Researcher: The target is a phage-related protein from Enterobacterales, and the site is a helix with the loop leading into it. The binder is a nanobody, numbered sequentially along its chain rather than by an antibody scheme.

Target sequence: MVIKDIDWRGSSLKDLRDFPTDARKRAGYELEQIQHGLPPTQWKSVSDWGAGVVEIKLDVFAGTFRVIYLAKFDEAIYILHCFAKKKQQTSPKDISIIKSRYAQIVRERHRRENEKGCY

Starting nanobody: QVQLQESGGGLVQAGGSLRLSCAASGYTVSTFTNAWYRQAPGKEREFVAAIFRDGGTGYADSVKGRFTISRDNAKNTVYLQMNSLKPEDTAVYYCAAFREERGKIDDYWGQGTQVTVSS

This is the structural model for those sequences.
């Protein structure tokens, strides 16, 4: 059984650790499922924000929370953003963060591929 | 120094049109996510429209089909074209800019411009 490591982008780990206890525990359970190649309990594809990007829905007693991840690459599960959702639509600030971190991962992977080719 | 200055607000009859402008200085509009928000008296500030670095756009359901966000990189200006205006569109409109870089999230806000729609 292959278990993928988690790559926490920007402040995403701190943001998740700042969730209320019930949301944080649910997030931990869902991330463990994803590490074992299983889908999260409630999720939505959000490919407009990046190809293969997925939203985990965490609706708990303390509120409505989201964890945005990317698992299509073999080396890791990338956590792009963790946030409390206060309105029906995801805020443009949160979307901007997700898009930025997705683009950073793609640029880093492309750079690593080019460096391998130079050996 | 980053500054955002809205203009183009005013009084207009229902069914009319206005174009708001947000002139930016101290940054290049195409390198940020640009957005419009609005706040009516006694209500919370709400999202209206956004244009992302990749050119994608998003709209609040209440304005979809009536409002259009755009930007002119040569003038370093973001626009909100507002058509088919309704009294419920009456608010102070704010432009905003968002950027994530190396884990730091920057947000900048203008001072607002009043839009009043009479019946």
């Amino acid at each position: 059984m292959v278990i993928k490591d988690i790559d926490w982008r920007g402040s995403s780990l701190k943001d998740l650790r700042d969730f209320p206890t019930d949301a944080r525990k649910r997030a931990g359970y869902e991330l463990e499922q994803i590490q074992h190649g299983l889908p999260p309990t409630q999720w939505k594809s959000v490919s407009d924000w990046g190809a293969g990007v997925v939203e985990i829905k965490l609706d708990v007693f303390a509120g409505t929370f989201r964890v945005i991840y990317l698992a299509k690459f073999d080396e890791a599960i990338y956590i792009l953003h963790c946030f409390a959702k206060k309105k029906q639509q995801t805020s443009p600030k949160d979307i901007s963060i997700i898009k930025s971190r997705y683009a950073q991962i793609v640029r880093e992977r492309h750079r690593r591929e080019n460096e391998k080719g130079c050996y | 120094q980053v500054q955002l200055q809205e203009s183009g607000g005013g009084l207009v009859q229902a069914g009319g049109s206005l174009r708001l402008s947000c002139a930016a200085s101290g940054y290049t509009v195409s390198t940020f996510t640009n957005a419009w928000y609005r706040q009516a008296p006694g209500k919370e500030r709400e999202f209206v429209a956004a244009i992302f670095r990749d050119g994608g756009t998003g709209y609040a359901d209440s304005v979809k089909g009536r409002f259009t966000i755009s930007r002119d990189n040569a003038k370093n200006t973001v626009y909100l074209q507002m058509n088919s205006l309704k009294p419920e569109d009456t608010a102070v409109y704010y432009c905003a800019a968002f950027r994530e870089e190396r884990g730091k999230i920057d947000d900048y806000w203008g001072q607002g411009t009043q839009v009043t729609v009479s019946s």

How do they meet?

Modeller: Every structure and outcome here is a computed prediction, with no lab measurement behind it. Binder Y37, F47, A50, F52 and F98 gather around target P92, and binder T33 hydrogen-bonds to target S96. The binder's acidic E44, D54, E100 and D107 pair with target K87, K99, R101 and K93, respectively. Each variant is compared with the parent, the best design up to that point.

Researcher: E100F changes a CDR3 glutamate that pairs with target R101, rests against I97 and hydrogen-bonds to S100 and Q104. Does predicted binding improve on the parent's?

Modeller: No, it declines sharply. The variant has no reliable placement on the target. Phenylalanine can supply neither the charge nor the side-chain hydrogen bonds, which is the likely cost.

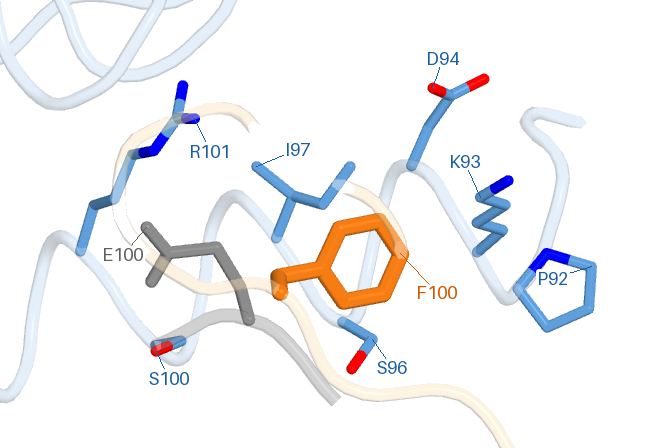
E100F overlaid on the parent's pose, with the old side chain gray, the new one orange and target residues, including I97, S100 and R101, blue. Each close-up shows one of several predicted models, with close polar atoms joined by dashes; some don't hold up in repeat predictions, and the text doesn't count them.

Researcher: In CDR3, I105 lies against target K93 and I97. With I105D, is modelled binding tightened or loosened?

Modeller: Tightened, by the look of it, and this becomes the parent. The aspartate leaves I97 but still touches K93 and forms a salt bridge with it. That pairing probably outweighs the accompanying loss of binder E100's hydrogen bonds to target S100 and Q104.

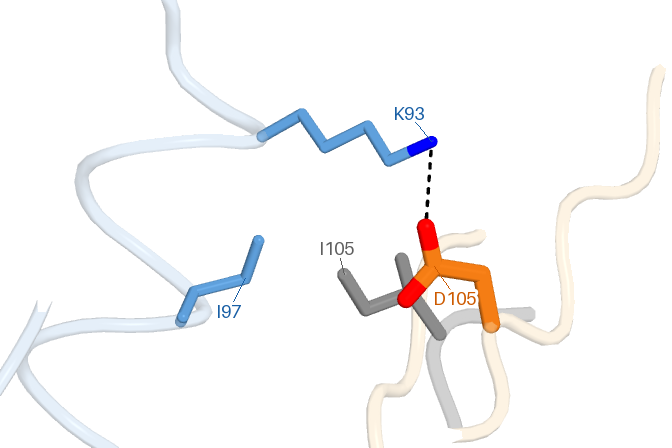
I105D beside target K93 and I97.

Researcher: Binder E100 now touches target I97 and pairs with R101. Is binding expected to be tighter or looser after E100V?

Modeller: Much looser. Valine still touches I97, and binder F98 picks up contact with target P92, but the salt bridge is gone. Hydrophobic contact alone seems a poor substitute for the charge.

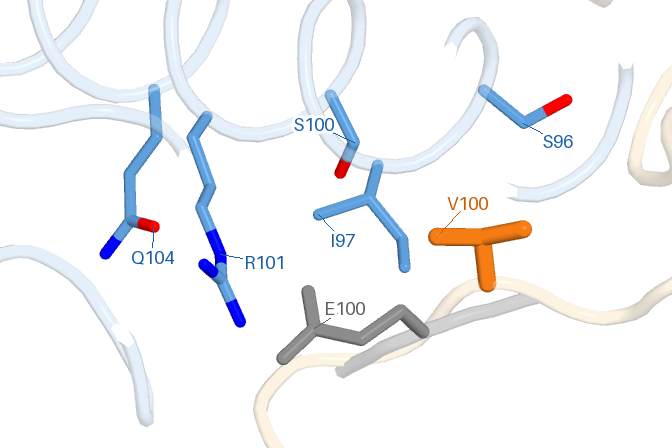
E100V with target I97, S100 and R101.

Researcher: T33R+E100L replaces that same glutamate along with CDR1's T33, which touches and hydrogen-bonds to target S96. Is the nanobody predicted to bind better?

Modeller: No, far worse, and how it would sit is uncertain. Arginine may crowd the helix, while leucine cannot pair with target R101. Their separate effects are unknown.

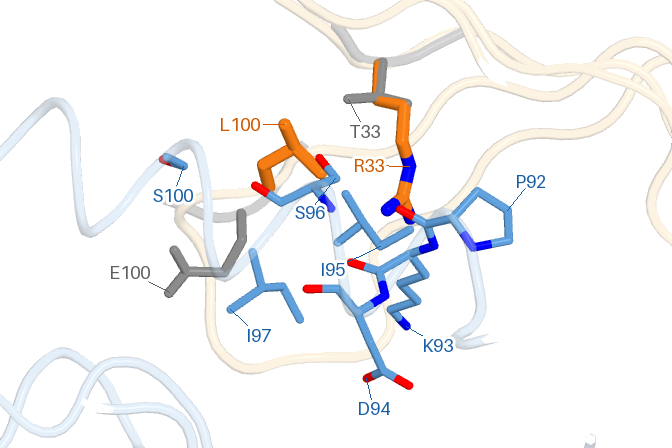
T33R+E100L superimposed on the parent's pose, near target S96, I97 and S100.

Researcher: E100Q+D107L changes the CDR3 partners of target R101 and K93, respectively. Would predicted binding differ from the parent's?

Modeller: Yes, it is much weaker, with no dependable bound arrangement. Glutamine keeps roughly the shape of glutamate, but each edit removes a negative charge facing a basic residue. That plausibly explains the drop, though neither can be blamed alone.

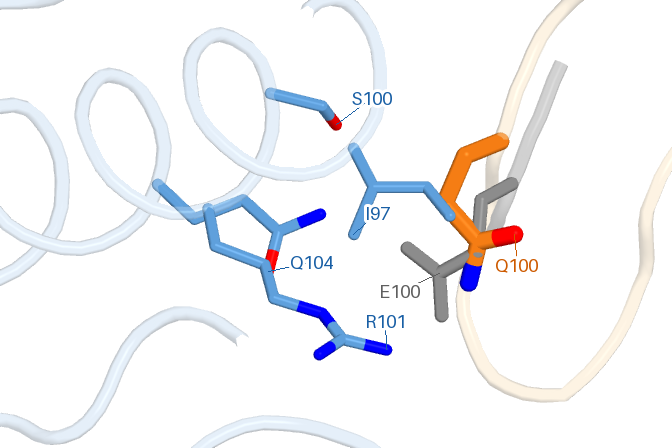
The E100Q edit with target I97, S100, R101 and Q104.

Researcher: In CDR1, T33 hydrogen-bonds to target S96, while A35 has no lasting contact. What does T33A+A35I do to the computed strength of the complex?

Modeller: It strengthens it greatly, and both edits join I105D in the parent. I35 now rests on target P92, and A33 only grazes S96. Binder F98 gains contact with target S96 and I97, and binder D54 settles against target K99, although binder E44 and D105 lose their salt bridges. Isoleucine may fill a gap while alanine lets the helix sit closer, but the credit belongs to the pair.

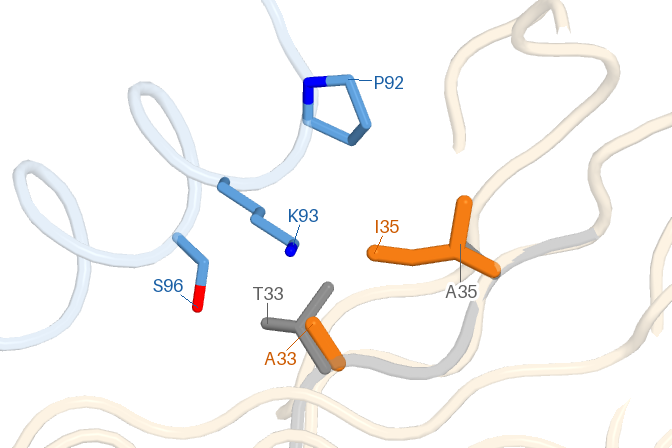
T33A+A35I near target P92, K93 and S96.

Researcher: T31D+F98W changes a CDR1 residue with no regular target contact and the CDR3 ring lying against target K93, S96 and I97. Does predicted binding improve?

Modeller: No, it declines. D31 makes no stable contact either, and tryptophan touches the same residues as phenylalanine. Binder E44 regains its bridge to target K87, but binder E100 loses touch with target I97. The larger ring may disturb the loop's fit, though T31D could also contribute.

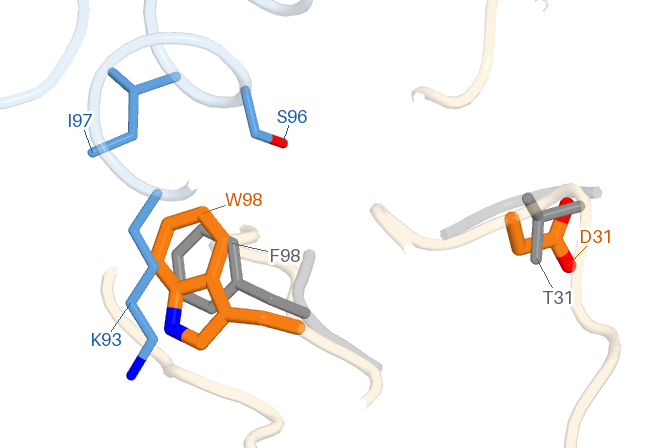
T31D+F98W with target K93, S96 and I97.

Researcher: A50 in CDR2 only brushes target P92. With A50L, is the modelled complex tightened or loosened?

Modeller: Loosened a great deal, and no clear binding mode emerges. Binder I35, F47 and F52 already surround that proline, so there is probably no room for leucine.

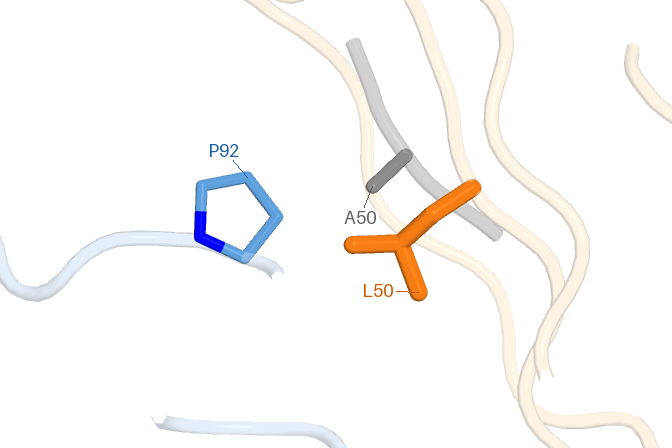
A50L beside target P92.

Researcher: F52 in CDR2 covers target P92, I95, S96 and K99, and binder F98 covers K93, S96 and I97. Tighter or looser predicted binding after F52Y+F98D?

Modeller: Far looser, with the new contacts left uncertain. Aspartate removes a broad nonpolar surface, and tyrosine adds a hydroxyl where space may be tight. Either could be responsible.

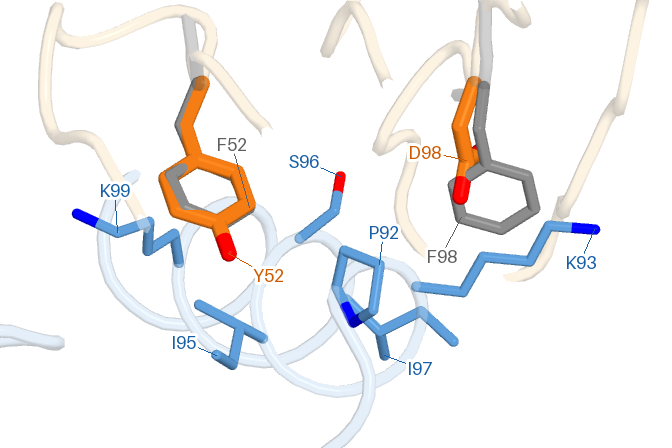
F52Y+F98D overlaid on the parent's pose, with target P92, K93, I95, S96, I97 and K99.

Researcher: Binder A33 skims target S96, and binder D107 pairs with target K93. Is the nanobody expected to bind better with A33I+D107P?

Modeller: No, much worse, and it cannot be placed reliably. Isoleucine may be too bulky near the helix, while proline removes a charge and constrains the CDR3 backbone.

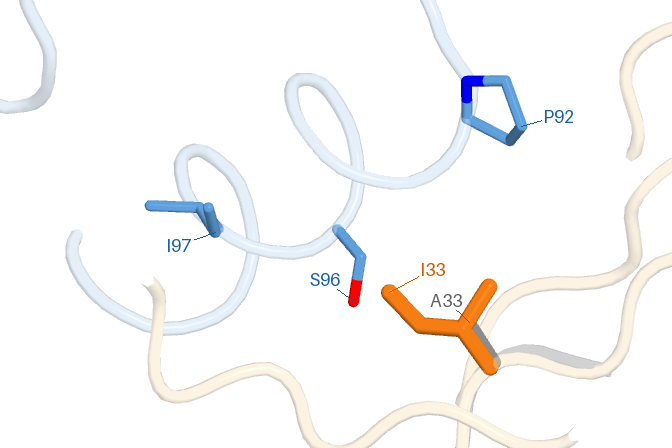
The A33I edit on the parent's pose, near target P92, S96 and I97.

Researcher: I35L+F52L changes residues that both touch target P92, with F52 also reaching I95, S96 and K99. Would modelled binding be any different?

Modeller: Yes, far weaker, with no trustworthy geometry. Both positions stay hydrophobic, which suggests that shape matters at one or both.

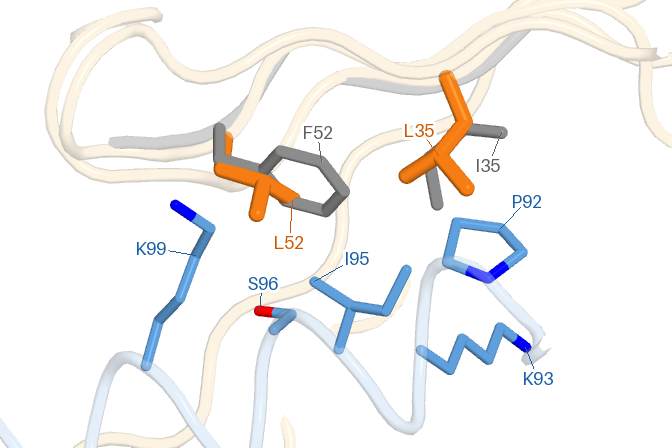
I35L+F52L superimposed on the parent's pose, with target P92, I95, S96 and K99.

Researcher: F52I alone replaces the ring over that patch. What does it do to the predicted strength of the complex?

Modeller: It weakens it severely, leaving the binder's position unresolved. A branched side chain probably cannot reproduce the ring's flat, extended contact with the helix.

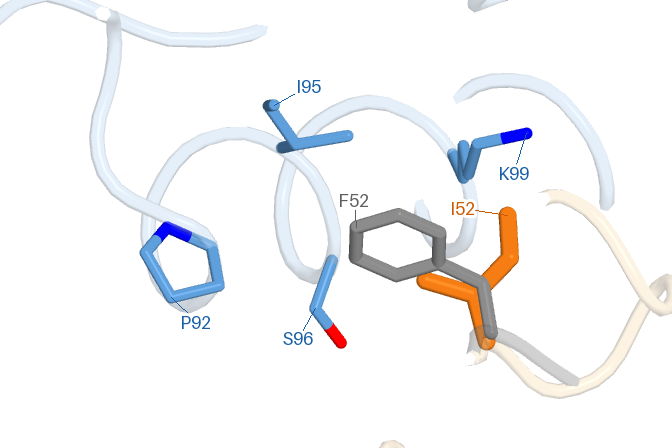
F52I on the parent's pose, facing target P92, I95, S96 and K99.

Researcher: F52N puts a small polar amide in the same place. Does computed binding improve over the parent?

Modeller: No, it falls steeply, and no convincing interface forms. Asparagine is likely too short and polar to cover target P92 and I95.

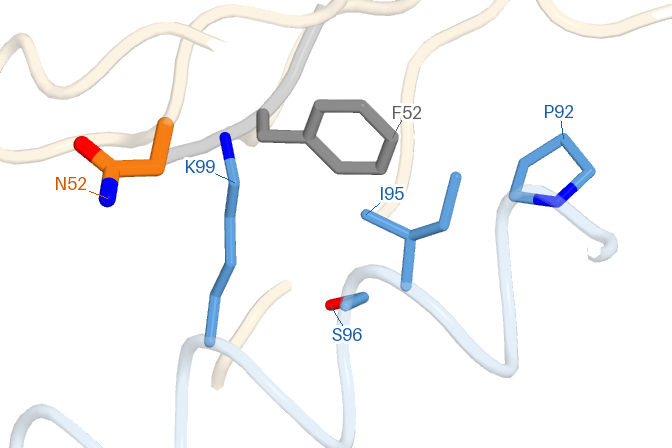
F52N with target P92, I95, S96 and K99.

Researcher: Binder D105 has no persistent target contact in this parent. With D105I restoring the original residue, is predicted binding tightened or loosened?

Modeller: Seemingly neither, so the parent keeps D105. Isoleucine makes no lasting contact either. The aspartate's earlier advantage apparently depends on its bridge to target K93, which is absent once T33A+A35I is in place.

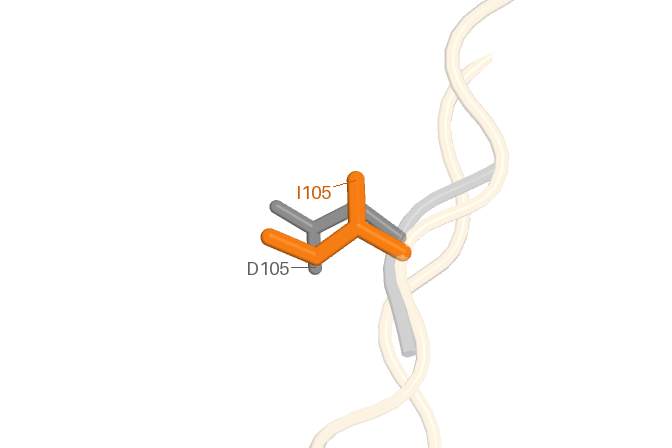
D105I, with no target residue near enough to draw.

Researcher: F52E+F98Y changes both the ring over target P92, I95, S96 and K99 and the ring over K93, S96 and I97. Is the prediction tighter or looser?

Modeller: Much looser, without a well-defined complex. Glutamate could in principle pair with K99, but placing a charge over a largely nonpolar patch is probably costly. The tyrosine's share cannot be separated out.

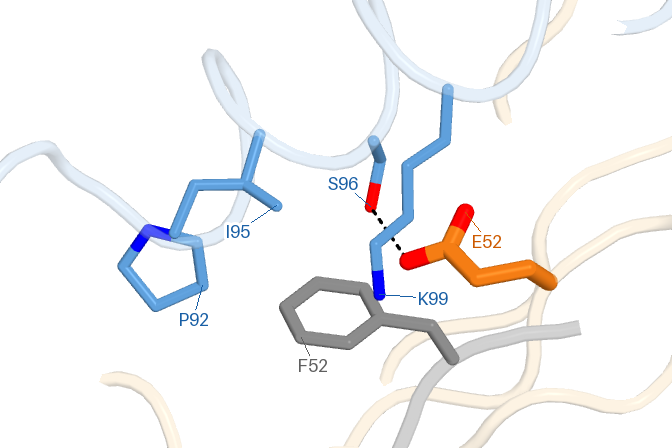
The F52E edit near target P92, I95, S96 and K99.

Researcher: F98L changes only the ring against target K93, S96 and I97. Does the nanobody bind better in the prediction?

Modeller: No, far worse, and its orientation is uncertain. Leucine is hydrophobic but may lack the reach and flat face to span that turn of the helix.

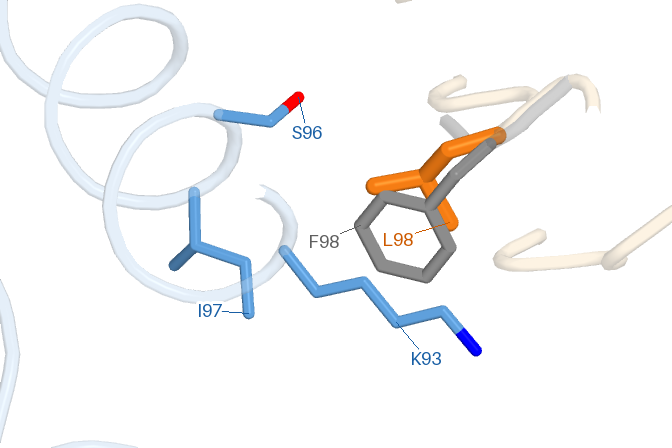
F98L overlaid on the parent's pose, beside target K93, S96 and I97.

Researcher: D54 in CDR2 leans against target K99 and forms a salt bridge with it. Would D54W change the expected binding?

Modeller: Yes, it becomes much weaker, with no reliable contacts to describe. Losing the charge pair is a likely cause, and tryptophan's bulk may add to it.

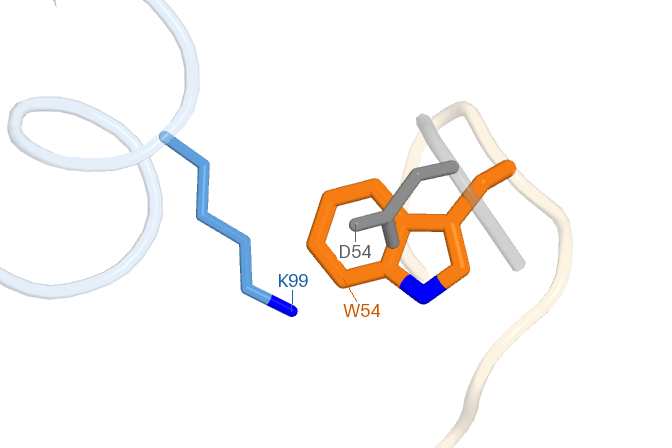
D54W beside target K99.

Researcher: Y59 in CDR2 makes a backbone hydrogen bond to target Q89. What does Y59Q do to the modelled strength of the complex?

Modeller: Nothing notable, and the parent keeps Y59. Glutamine retains the same bond, presumably because a backbone contact depends little on the side chain.

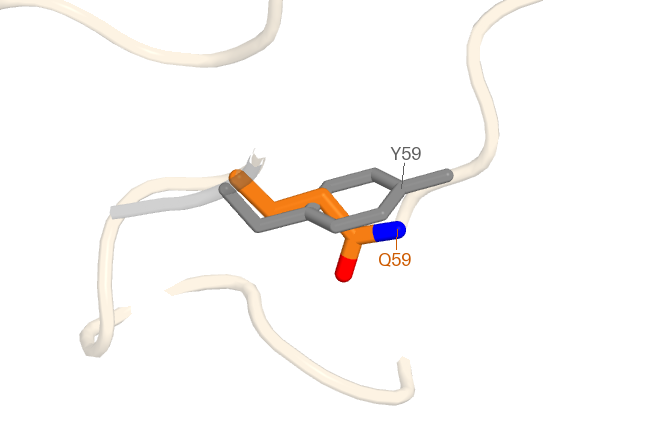
Y59Q, shown without neighbouring target residues.

Researcher: D105I+D107P replaces two CDR3 aspartates, of which only D107 pairs with target K93, while D105 has no regular contact. Does predicted binding improve?

Modeller: No, it drops sharply, and the bound arrangement is unclear. Since D105I alone makes little difference, D107P is the likelier cause, through the lost salt bridge, a distorted loop or both.

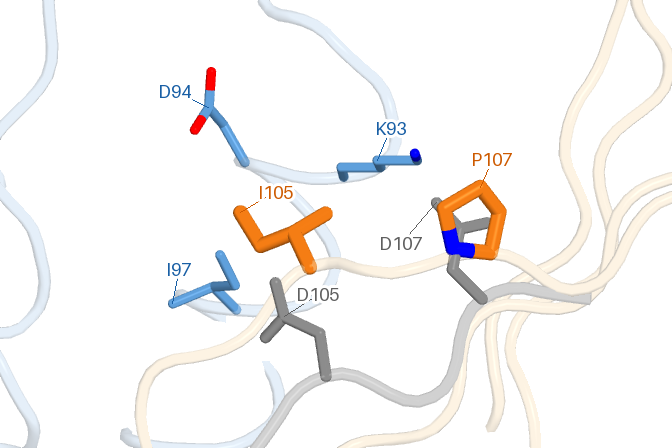
D105I+D107P on the parent's pose, near target K93, D94 and I97.

Researcher: Which design comes out best overall?

Modeller: The one carrying T33A+A35I+I105D. It is predicted to bind far better than the starting nanobody, and its interface is modelled with confidence.

Final sequence: QVQLQESGGGLVQAGGSLRLSCAASGYTVSTFANIWYRQAPGKEREFVAAIFRDGGTGYADSVKGRFTISRDNAKNTVYLQMNSLKPEDTAVYYCAAFREERGKDDDYWGQGTQVTVSS

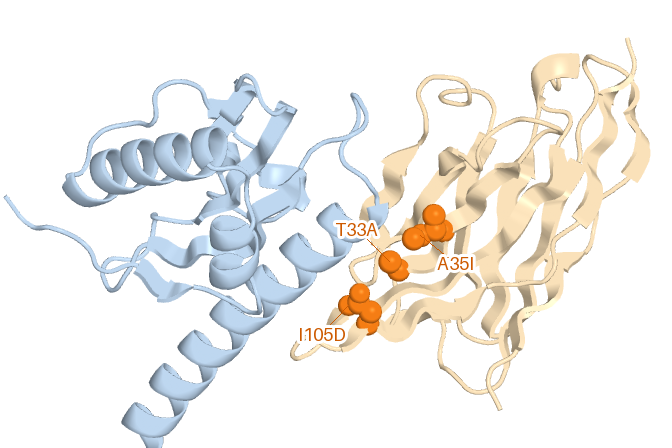
The whole final complex, with the target pale blue, the binder pale orange and side chains that differ from the start as orange spheres.

Researcher: What does this target want from a binder?

Modeller: The predictions favor a closely fitted nonpolar centre flanked by acids. Binder I35, F47 and F52 enclose target P92, while F52 and F98 cover the adjoining helix. Phenylalanine fares best of the residues tried at both 52 and 98, and a small alanine at 33 together with isoleucine at 35 gives the largest gain. Around that centre, binder D54, E100 and D107 supply negative charges for target K99, R101 and K93.

The predictions disfavor trading those acids for uncharged residues, replacing either ring with an aliphatic side chain, putting a polar residue at 52, or adding bulk at 50. Large residues at 33 and proline at 107 also look risky, though they appear only alongside other edits. There is more freedom at binder position 59, where glutamine preserves the backbone contact, and at 105, where aspartate and isoleucine fare about equally in the final design.